# Fitting a minibinder to ribosomal protein bS20

The surface this binder covers is long, helical and rich in arginine and lysine, with a patch of small and hydrophobic side chains near the N-terminus. It belongs to small ribosomal subunit protein bS20 from a Deltaproteobacteria bacterium.

Target sequence: MAHIKSAKKRIRQNEKRRLRNQAVKTRFRNLIKECRLAISAGKKEEAEQVFKKTKSAIARAVSKGVIHKNTGSRYISRLNQLLNRVSQKSQ

The starting design is a 92-residue minibinder: SDEDELEKDMFVDELEDMIDRLKEMASVYKEYADKSPDFLEALELKASAEQAEALVVIFKQIIEVVKENDNIEEIKELKKAVKKVYKKVLKQ

Predicted complex (target, then binder):
């Protein structure tokens, strides 16, 4: 019983370390969601402003080693393609 | 669609986070199983490690399903099921 309790305690301690990385991930994920909502609503200027914030948050996550550079670039590219679709749709 | 591919990419990223945590849990359980002088305690710790490792294998297979599946509604339902299973494992 003592070793089971110690294992669970160490797992909880490891989770506390992950909380900082999780907050960084939560921030850019929420910004991606905001950007997608603005795009789907056709709010081009709002979507562009949120996209700038999203790129910055993703760049910060990459700099901190929270996500790989290739993952960050892929998210930015896919969002940019969605944003371009709003511009073409208004024609 | 680009929106569907973004959804899939973000789900794969979440699955990779879950896999990393499950691998760390398995490693901790194995370490304490090796240290335990109590046979039944060691067996329980080894069983917990094996459960976490089995989920790692399953979640890796789910990543491949997500990458190959074009039906976004099925992927969203799969995401709900994965999160339910993962939460149950964390609450043990």

The binder's first helix supplies most of the interface. Its early turns face the target's Arg29, Arg36, Arg74, Tyr75 and Arg78, while its later turns lie along the target's N-terminal stretch, from Arg18 back to His3. The binder's second helix meets the very beginning of the target chain. All structures and binding effects here are computed, and would need experiments to confirm them.

## 1. Y32L

The binder's Tyr32, late in the first helix, rests against the target's His3, Ser6 and Ala7. With Y32L, predicted affinity falls sharply.

Of those target residues, leucine keeps only Ala7, and the binder's Ser36 also comes away from the target's His3. The likely reason is that a shorter, purely nonpolar side chain cannot engage this partly polar patch. Tyrosine stays.

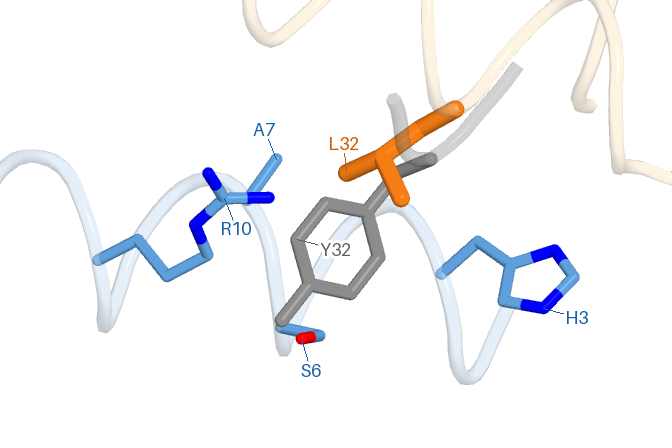
Y32L, with the old side chain in gray, the new one in orange, and the target's His3, Ser6, Ala7 and Arg10 in blue. These views use one predicted model apiece and draw its polar contacts as dashes; the text goes by what most predictions agree on, which may be fewer bonds.

## 2. E31Y

Next door, the binder's Glu31 forms a salt bridge with the target's Arg10. The E31Y variant is predicted to bind about as strongly as the starting design.

Tyrosine only grazes the arginine, so this bridge seems to contribute little, as is common for ion pairs open to water. The edit is not kept.

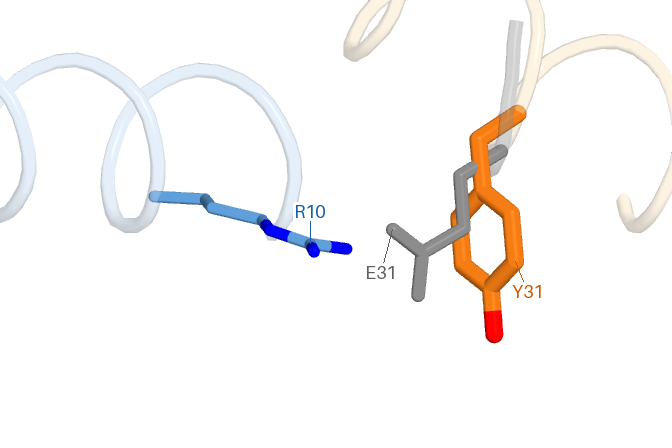
E31Y beside the target's Arg10.

## 3. E14T and E24D

In the first helix, the binder's Glu14 hardly reaches the target's Arg29. Its Glu24 lies against the target's Asn14, hydrogen bonding to it, and pairs with the target's Arg18. Together, E14T and E24D are computed to be roughly binding-neutral.

Threonine remains marginal. Aspartate holds the asparagine but loses the salt bridge, and a backbone hydrogen bond between the binder's Gln92 and the target's Lys8 disappears. Neither lost contact looks essential, and neither edit is carried forward.

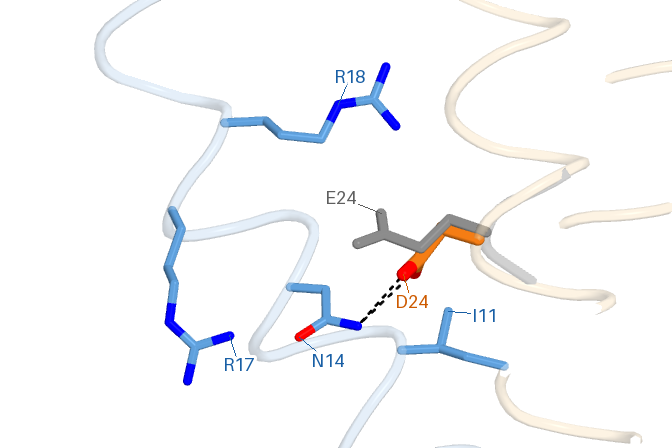
E24D with the target's Ile11, Asn14, Arg17 and Arg18.

## 4. D9E and Y32G

The binder's Asp9 pairs with the target's Arg74 and Arg78, and far along the same helix Tyr32 covers the target's His3, Ser6 and Ala7. When the binder is modified through D9E and Y32G, its modelled affinity drops steeply.

The variant cannot be placed reliably on the target, so there are no new contacts to read. I suspect the glycine, which removes a side chain already shown to be sensitive and tends to destabilize helices, but this pair does not separate the two edits. The starting design stands.

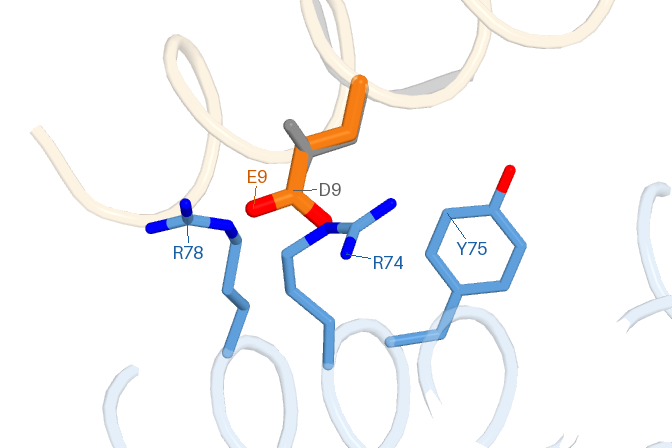
D9E, with the variant laid onto the earlier design's pose, near the target's Arg74, Tyr75 and Arg78.

## 5. E14D and M25A

These edits shorten the binder's Glu14, at the fringe of the target's Arg29, and its Met25, which leans on the target's Ile11. This variant is predicted to bind more strongly than the starting design, and it becomes the best design so far.

The new aspartate forms a salt bridge with the target's Arg29, which also gains a backbone hydrogen bond with the binder's Met10. Alanine still touches the isoleucine. The shorter acid may place its charge better, although either edit could be responsible.

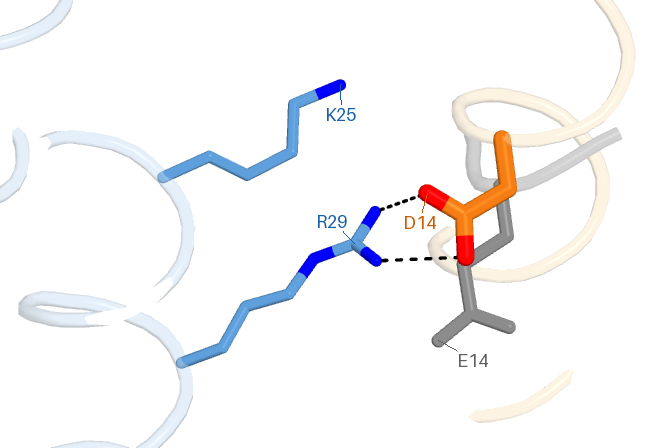
E14D with the target's Lys25 and Arg29.

## 6. R21W

Midway along the first helix, the binder's Arg21 pairs with the target's Glu15 but sits close to the like charge of the target's Arg18. R21W is essentially binding-neutral in the prediction.

Tryptophan lies against the target's Ile11 and Arg18 and hydrogen bonds to its Glu15, while the binder's Glu24 loses its bridge to that arginine. New packing and relief from repulsion plausibly offset the lost ion pairs. The edit is set aside.

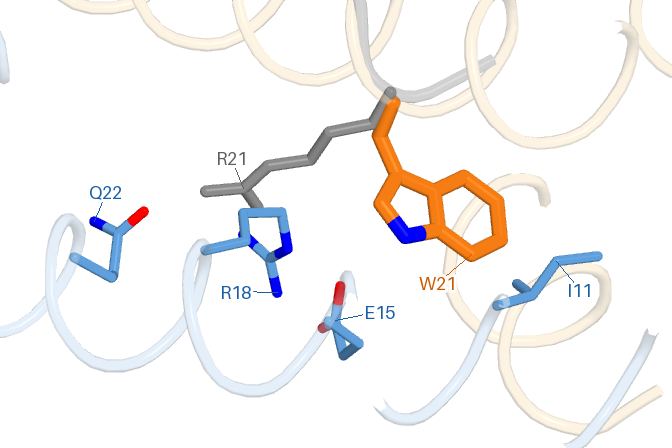
R21W among the target's Ile11, Glu15, Arg18 and Gln22.

## 7. L6V, D14E and Q92N

The binder's Leu6 nestles against the target's Tyr75, Arg78 and Leu79. The binder's Asp14 pairs with the target's Arg29, and the binder's terminal Gln92 brushes the target's Lys8. With L6V, D14E and Q92N, expected affinity falls far below that of the best design so far.

Valine leaves leucine's partners for the target's Arg36, and the binder's Glu3 loses its hold on that arginine and on the target's Leu82. Glutamate at 14 gives up the salt bridge, and asparagine finds no lasting contact. The damage probably comes from position 6, position 14 or both. All three edits are dropped.

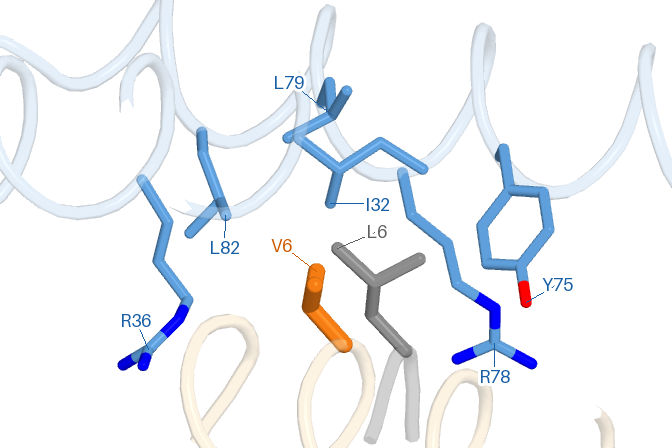
L6V with the target's Ile32, Arg36, Tyr75, Arg78, Leu79 and Leu82.

## 8. M10F and R21S

The binder's Met10 lies against the target's Arg29 and Tyr75, and the binder's Arg21 still sits by the target's Glu15 and Arg18. Carrying M10F and R21S, this binder is computed to bind more strongly than the best design so far, and both edits are kept.

Phenylalanine retains methionine's partners and adds the target's Ile32, while the binder's Glu7 gains a salt bridge to the target's Lys33. Serine scarcely contacts the target, but it takes a positive charge away from a basic surface. Fuller packing and less repulsion are both plausible, and their shares are unknown.

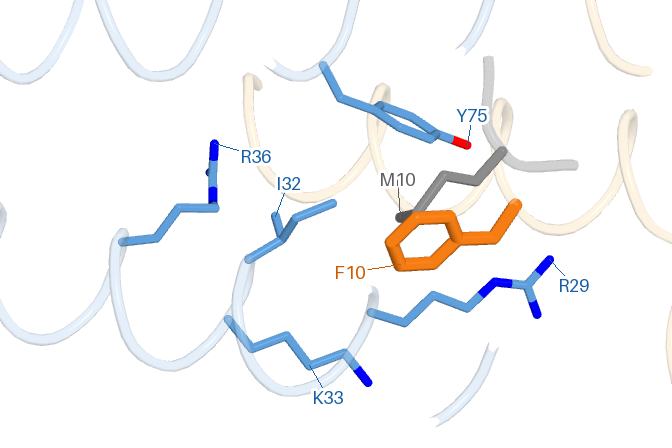
M10F with the target's Arg29, Ile32, Lys33, Arg36 and Tyr75.

## 9. D9E

In the best design so far, the binder's Asp9 pairs only with the target's Arg74. Made alone, D9E is a predicted gain for binding, and it is carried forward.

Glutamate bridges to both Arg74 and Arg78 of the target, presumably because its extra methylene supplies the reach. This also strengthens the suspicion that glycine caused the trouble in variant 4, though the background differs.

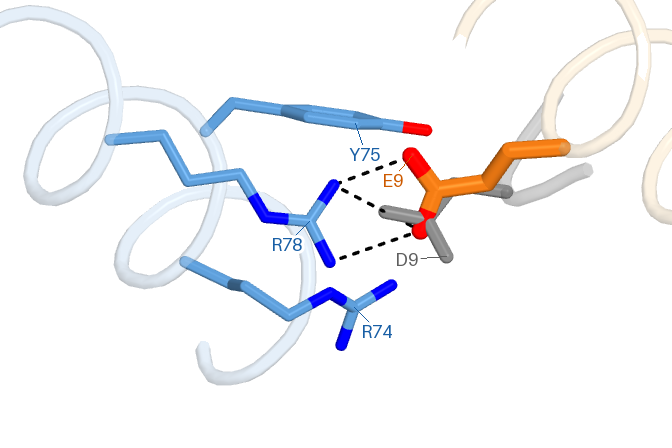
D9E with the target's Arg74, Tyr75 and Arg78.

## 10. D2W and E31W

Toward opposite ends of the first helix, the binder's Asp2 and Glu31 pair with the target's Arg36 and Arg10, respectively. The binder is modified through D2W and E31W, and its predicted affinity holds about steady.

Tryptophan at 2 settles on the target's Arg36 and Leu37, whereas the one at 31 has no stable partner. These outlying salt bridges appear replaceable, and added bulk brings no evident benefit. Neither edit is retained.

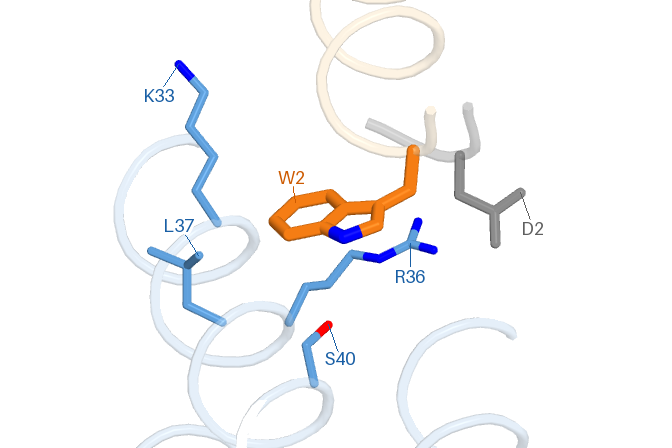
D2W near the target's Lys33, Arg36, Leu37 and Ser40.

## 11. K35D

The binder's Lys35, at the end of the first helix, just skims the target's His3. The K35D variant is expected to bind about as well as the best design so far.

Aspartate contacts the histidine and hydrogen bonds to it, but the new bond may only repay the cost of shedding water. Lysine stays.

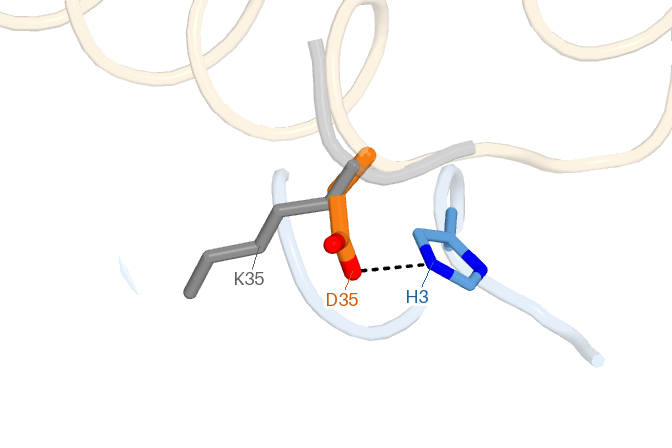
K35D beside the target's His3.

## 12. E3D, E9R and Y32W

On the binder, Glu3 lightly touches the target's Arg36, Glu9 bridges the target's Arg74 and Arg78, and Tyr32 covers the target's His3, Ser6 and Ala7. The combination of E3D, E9R and Y32W is a loss for modelled binding.

Aspartate gains a salt bridge to the target's Arg36, and tryptophan keeps tyrosine's partners. Arginine at 9 rests on the target's Tyr75 but forfeits glutamate's bridges and brings positive charge near the target's Arg74. That reversal is the likeliest cause, although it is not tested alone. The variant is discarded.

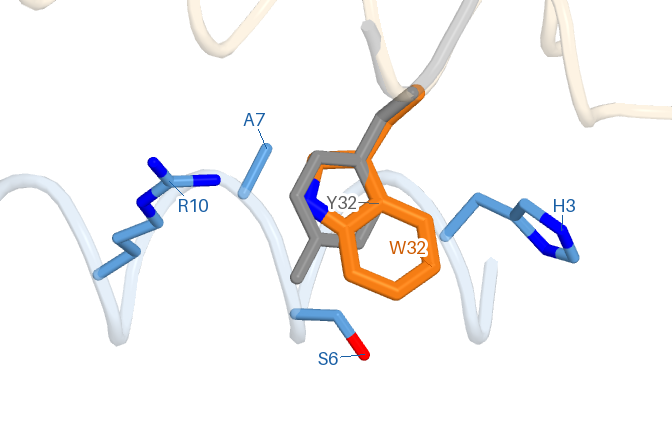
Y32W with the target's His3, Ser6, Ala7 and Arg10.

## 13. L6E, V28I and Y32E

By now the binder's Leu6 only grazes the target's Ile32 and Arg36. Further along the binder, Val28 sits on the target's Ala7, Arg10 and Ile11, and Tyr32 on the target's His3, Ser6 and Ala7. With L6E, V28I and Y32E, predicted affinity rises, and all three edits are adopted.

Glutamate at 6 pairs with the target's Arg36 and Arg78, and isoleucine keeps valine's partners. Glutamate at 32 hydrogen bonds to the target's His3 and Ser6, still touches its Ala7, and adds a salt bridge to its Arg10. No single edit can take the credit, but position 32 can evidently do without a ring, perhaps provided that it still engages the histidine and serine.

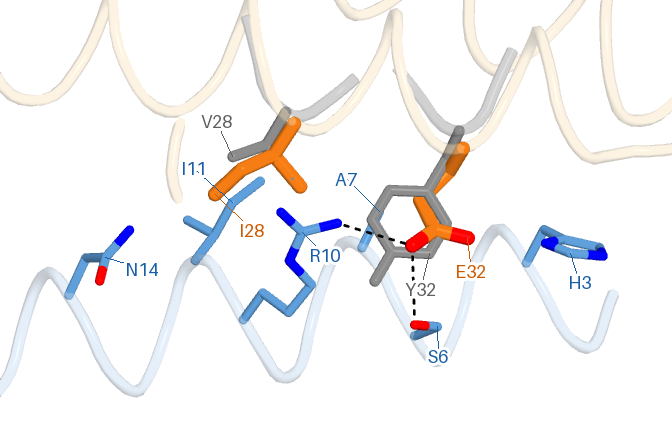
Y32E and V28I with the target's His3, Ser6, Ala7, Arg10, Ile11 and Asn14.

## 14. E77R and V85A

The binder's Glu77 and Val85 lie in the third helix and have no persistent contact with the target. With E77R and V85A, computed binding is about as strong as in the best design so far.

The new side chains also stay clear of the target, which probably explains the indifference. Neither is kept.

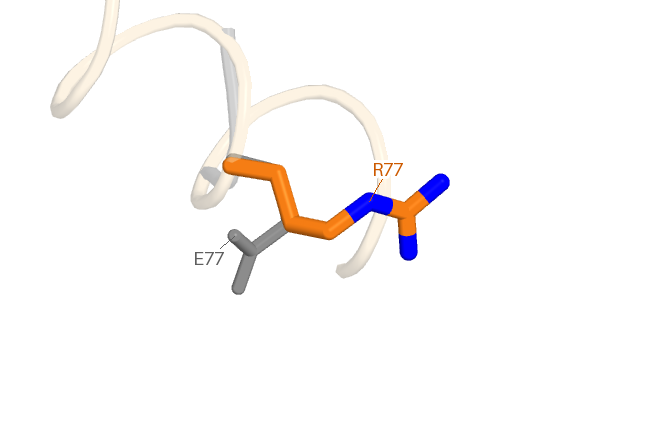
E77R, with no target residue close enough to be drawn.

## 15. F10D

The binder's Phe10 now rests against the target's Arg29 and Tyr75. F10D is predicted to be close to binding-neutral.

Aspartate engages the same residues differently, through a salt bridge to the arginine and a hydrogen bond to the tyrosine. Polar contacts seem able to stand in for aromatic packing here. Phenylalanine remains.

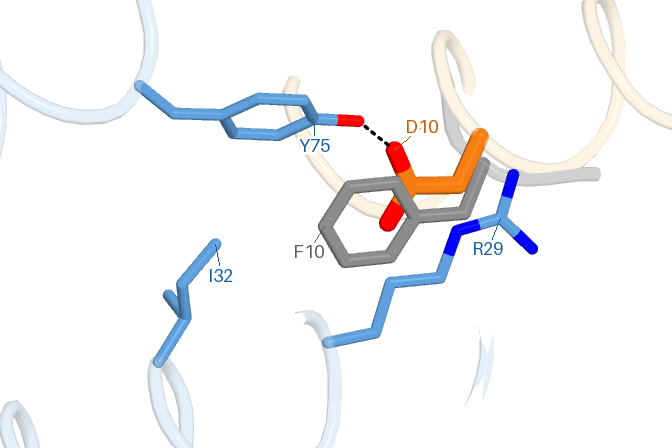
F10D with the target's Arg29, Ile32 and Tyr75.

## 16. E44I and K84A

The binder's Glu44, in the second helix, touches the target's Ile4, while Lys84 in the binder's third helix has no regular target partner. After E44I and K84A, modelled affinity is about unchanged.

The new isoleucine meets the same target residue, suggesting that glutamate's carbon stem already provides enough packing. Alanine stays off the interface. Neither edit is adopted.

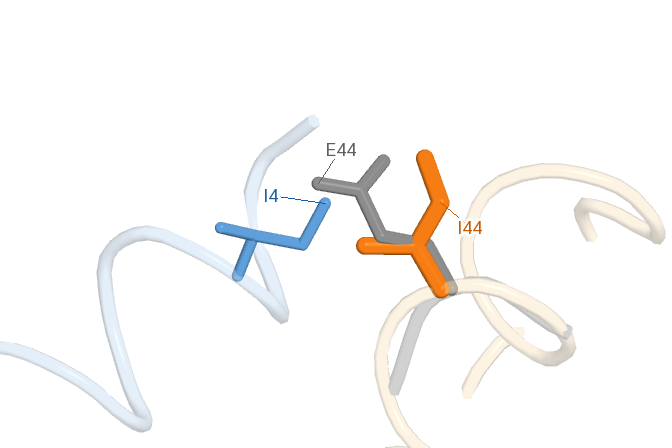
E44I beside the target's Ile4.

## What this target wants from a binder

The best design overall is variant 13: SDEDEEEKEFFVDDLEDMIDSLKEAASIYKEEADKSPDFLEALELKASAEQAEALVVIFKQIIEVVKENDNIEEIKELKKAVKKVYKKVLKQ

It carries L6E, D9E, M10F, E14D, R21S, M25A, V28I and Y32E. It is predicted to bind far more strongly than the starting design, and its interface is modelled with confidence.

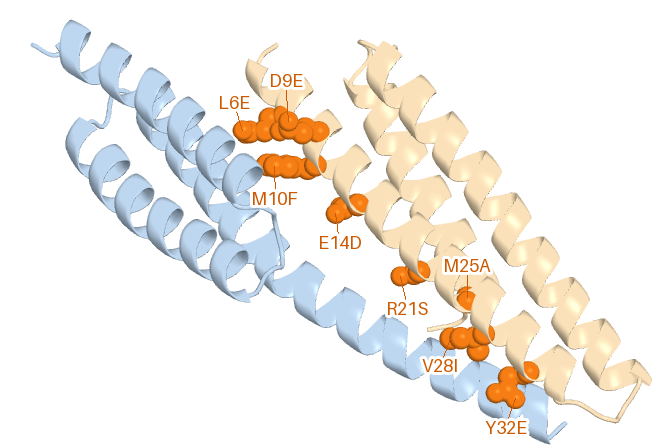
The final complex, with the target in pale blue, the binder in pale orange, and side chains that differ from the start as orange spheres.

The predictions favor an acidic stripe along the binder's first helix. The binder's Glu6 and Glu9 between them engage the target's Arg36, Arg74 and Arg78, while its Asp13, Asp14 and Asp17 meet the target's Lys25 and Arg29. Length appears to matter as well as charge: glutamate is favored at 9, the only gain isolated by a single edit, and probably aspartate at 14. Binder position 10 accepts either a ring or an acid, and a small polar residue suffices at 21.

Near the target's N-terminus, the models favor nonpolar contact from binder positions 25, 28 and 29 over the target's Ala7 and Ile11. Position 32 is best filled by a side chain that reaches the target's His3 and Ser6, as tyrosine and glutamate do. The binder's Glu41 hydrogen bonds to the target's N-terminal backbone and the binder's Leu45 packs alongside, though neither is tested by an edit.

The predictions argue against leucine at 32 and, on the evidence of combined edits, against glycine at 32, arginine at 9, and valine at 6 together with glutamate at 14. They show little reward for extra bulk or hydrogen bonds at the edges, and favor keeping the N-terminal patch covered while placing acids within reach of the target's arginines.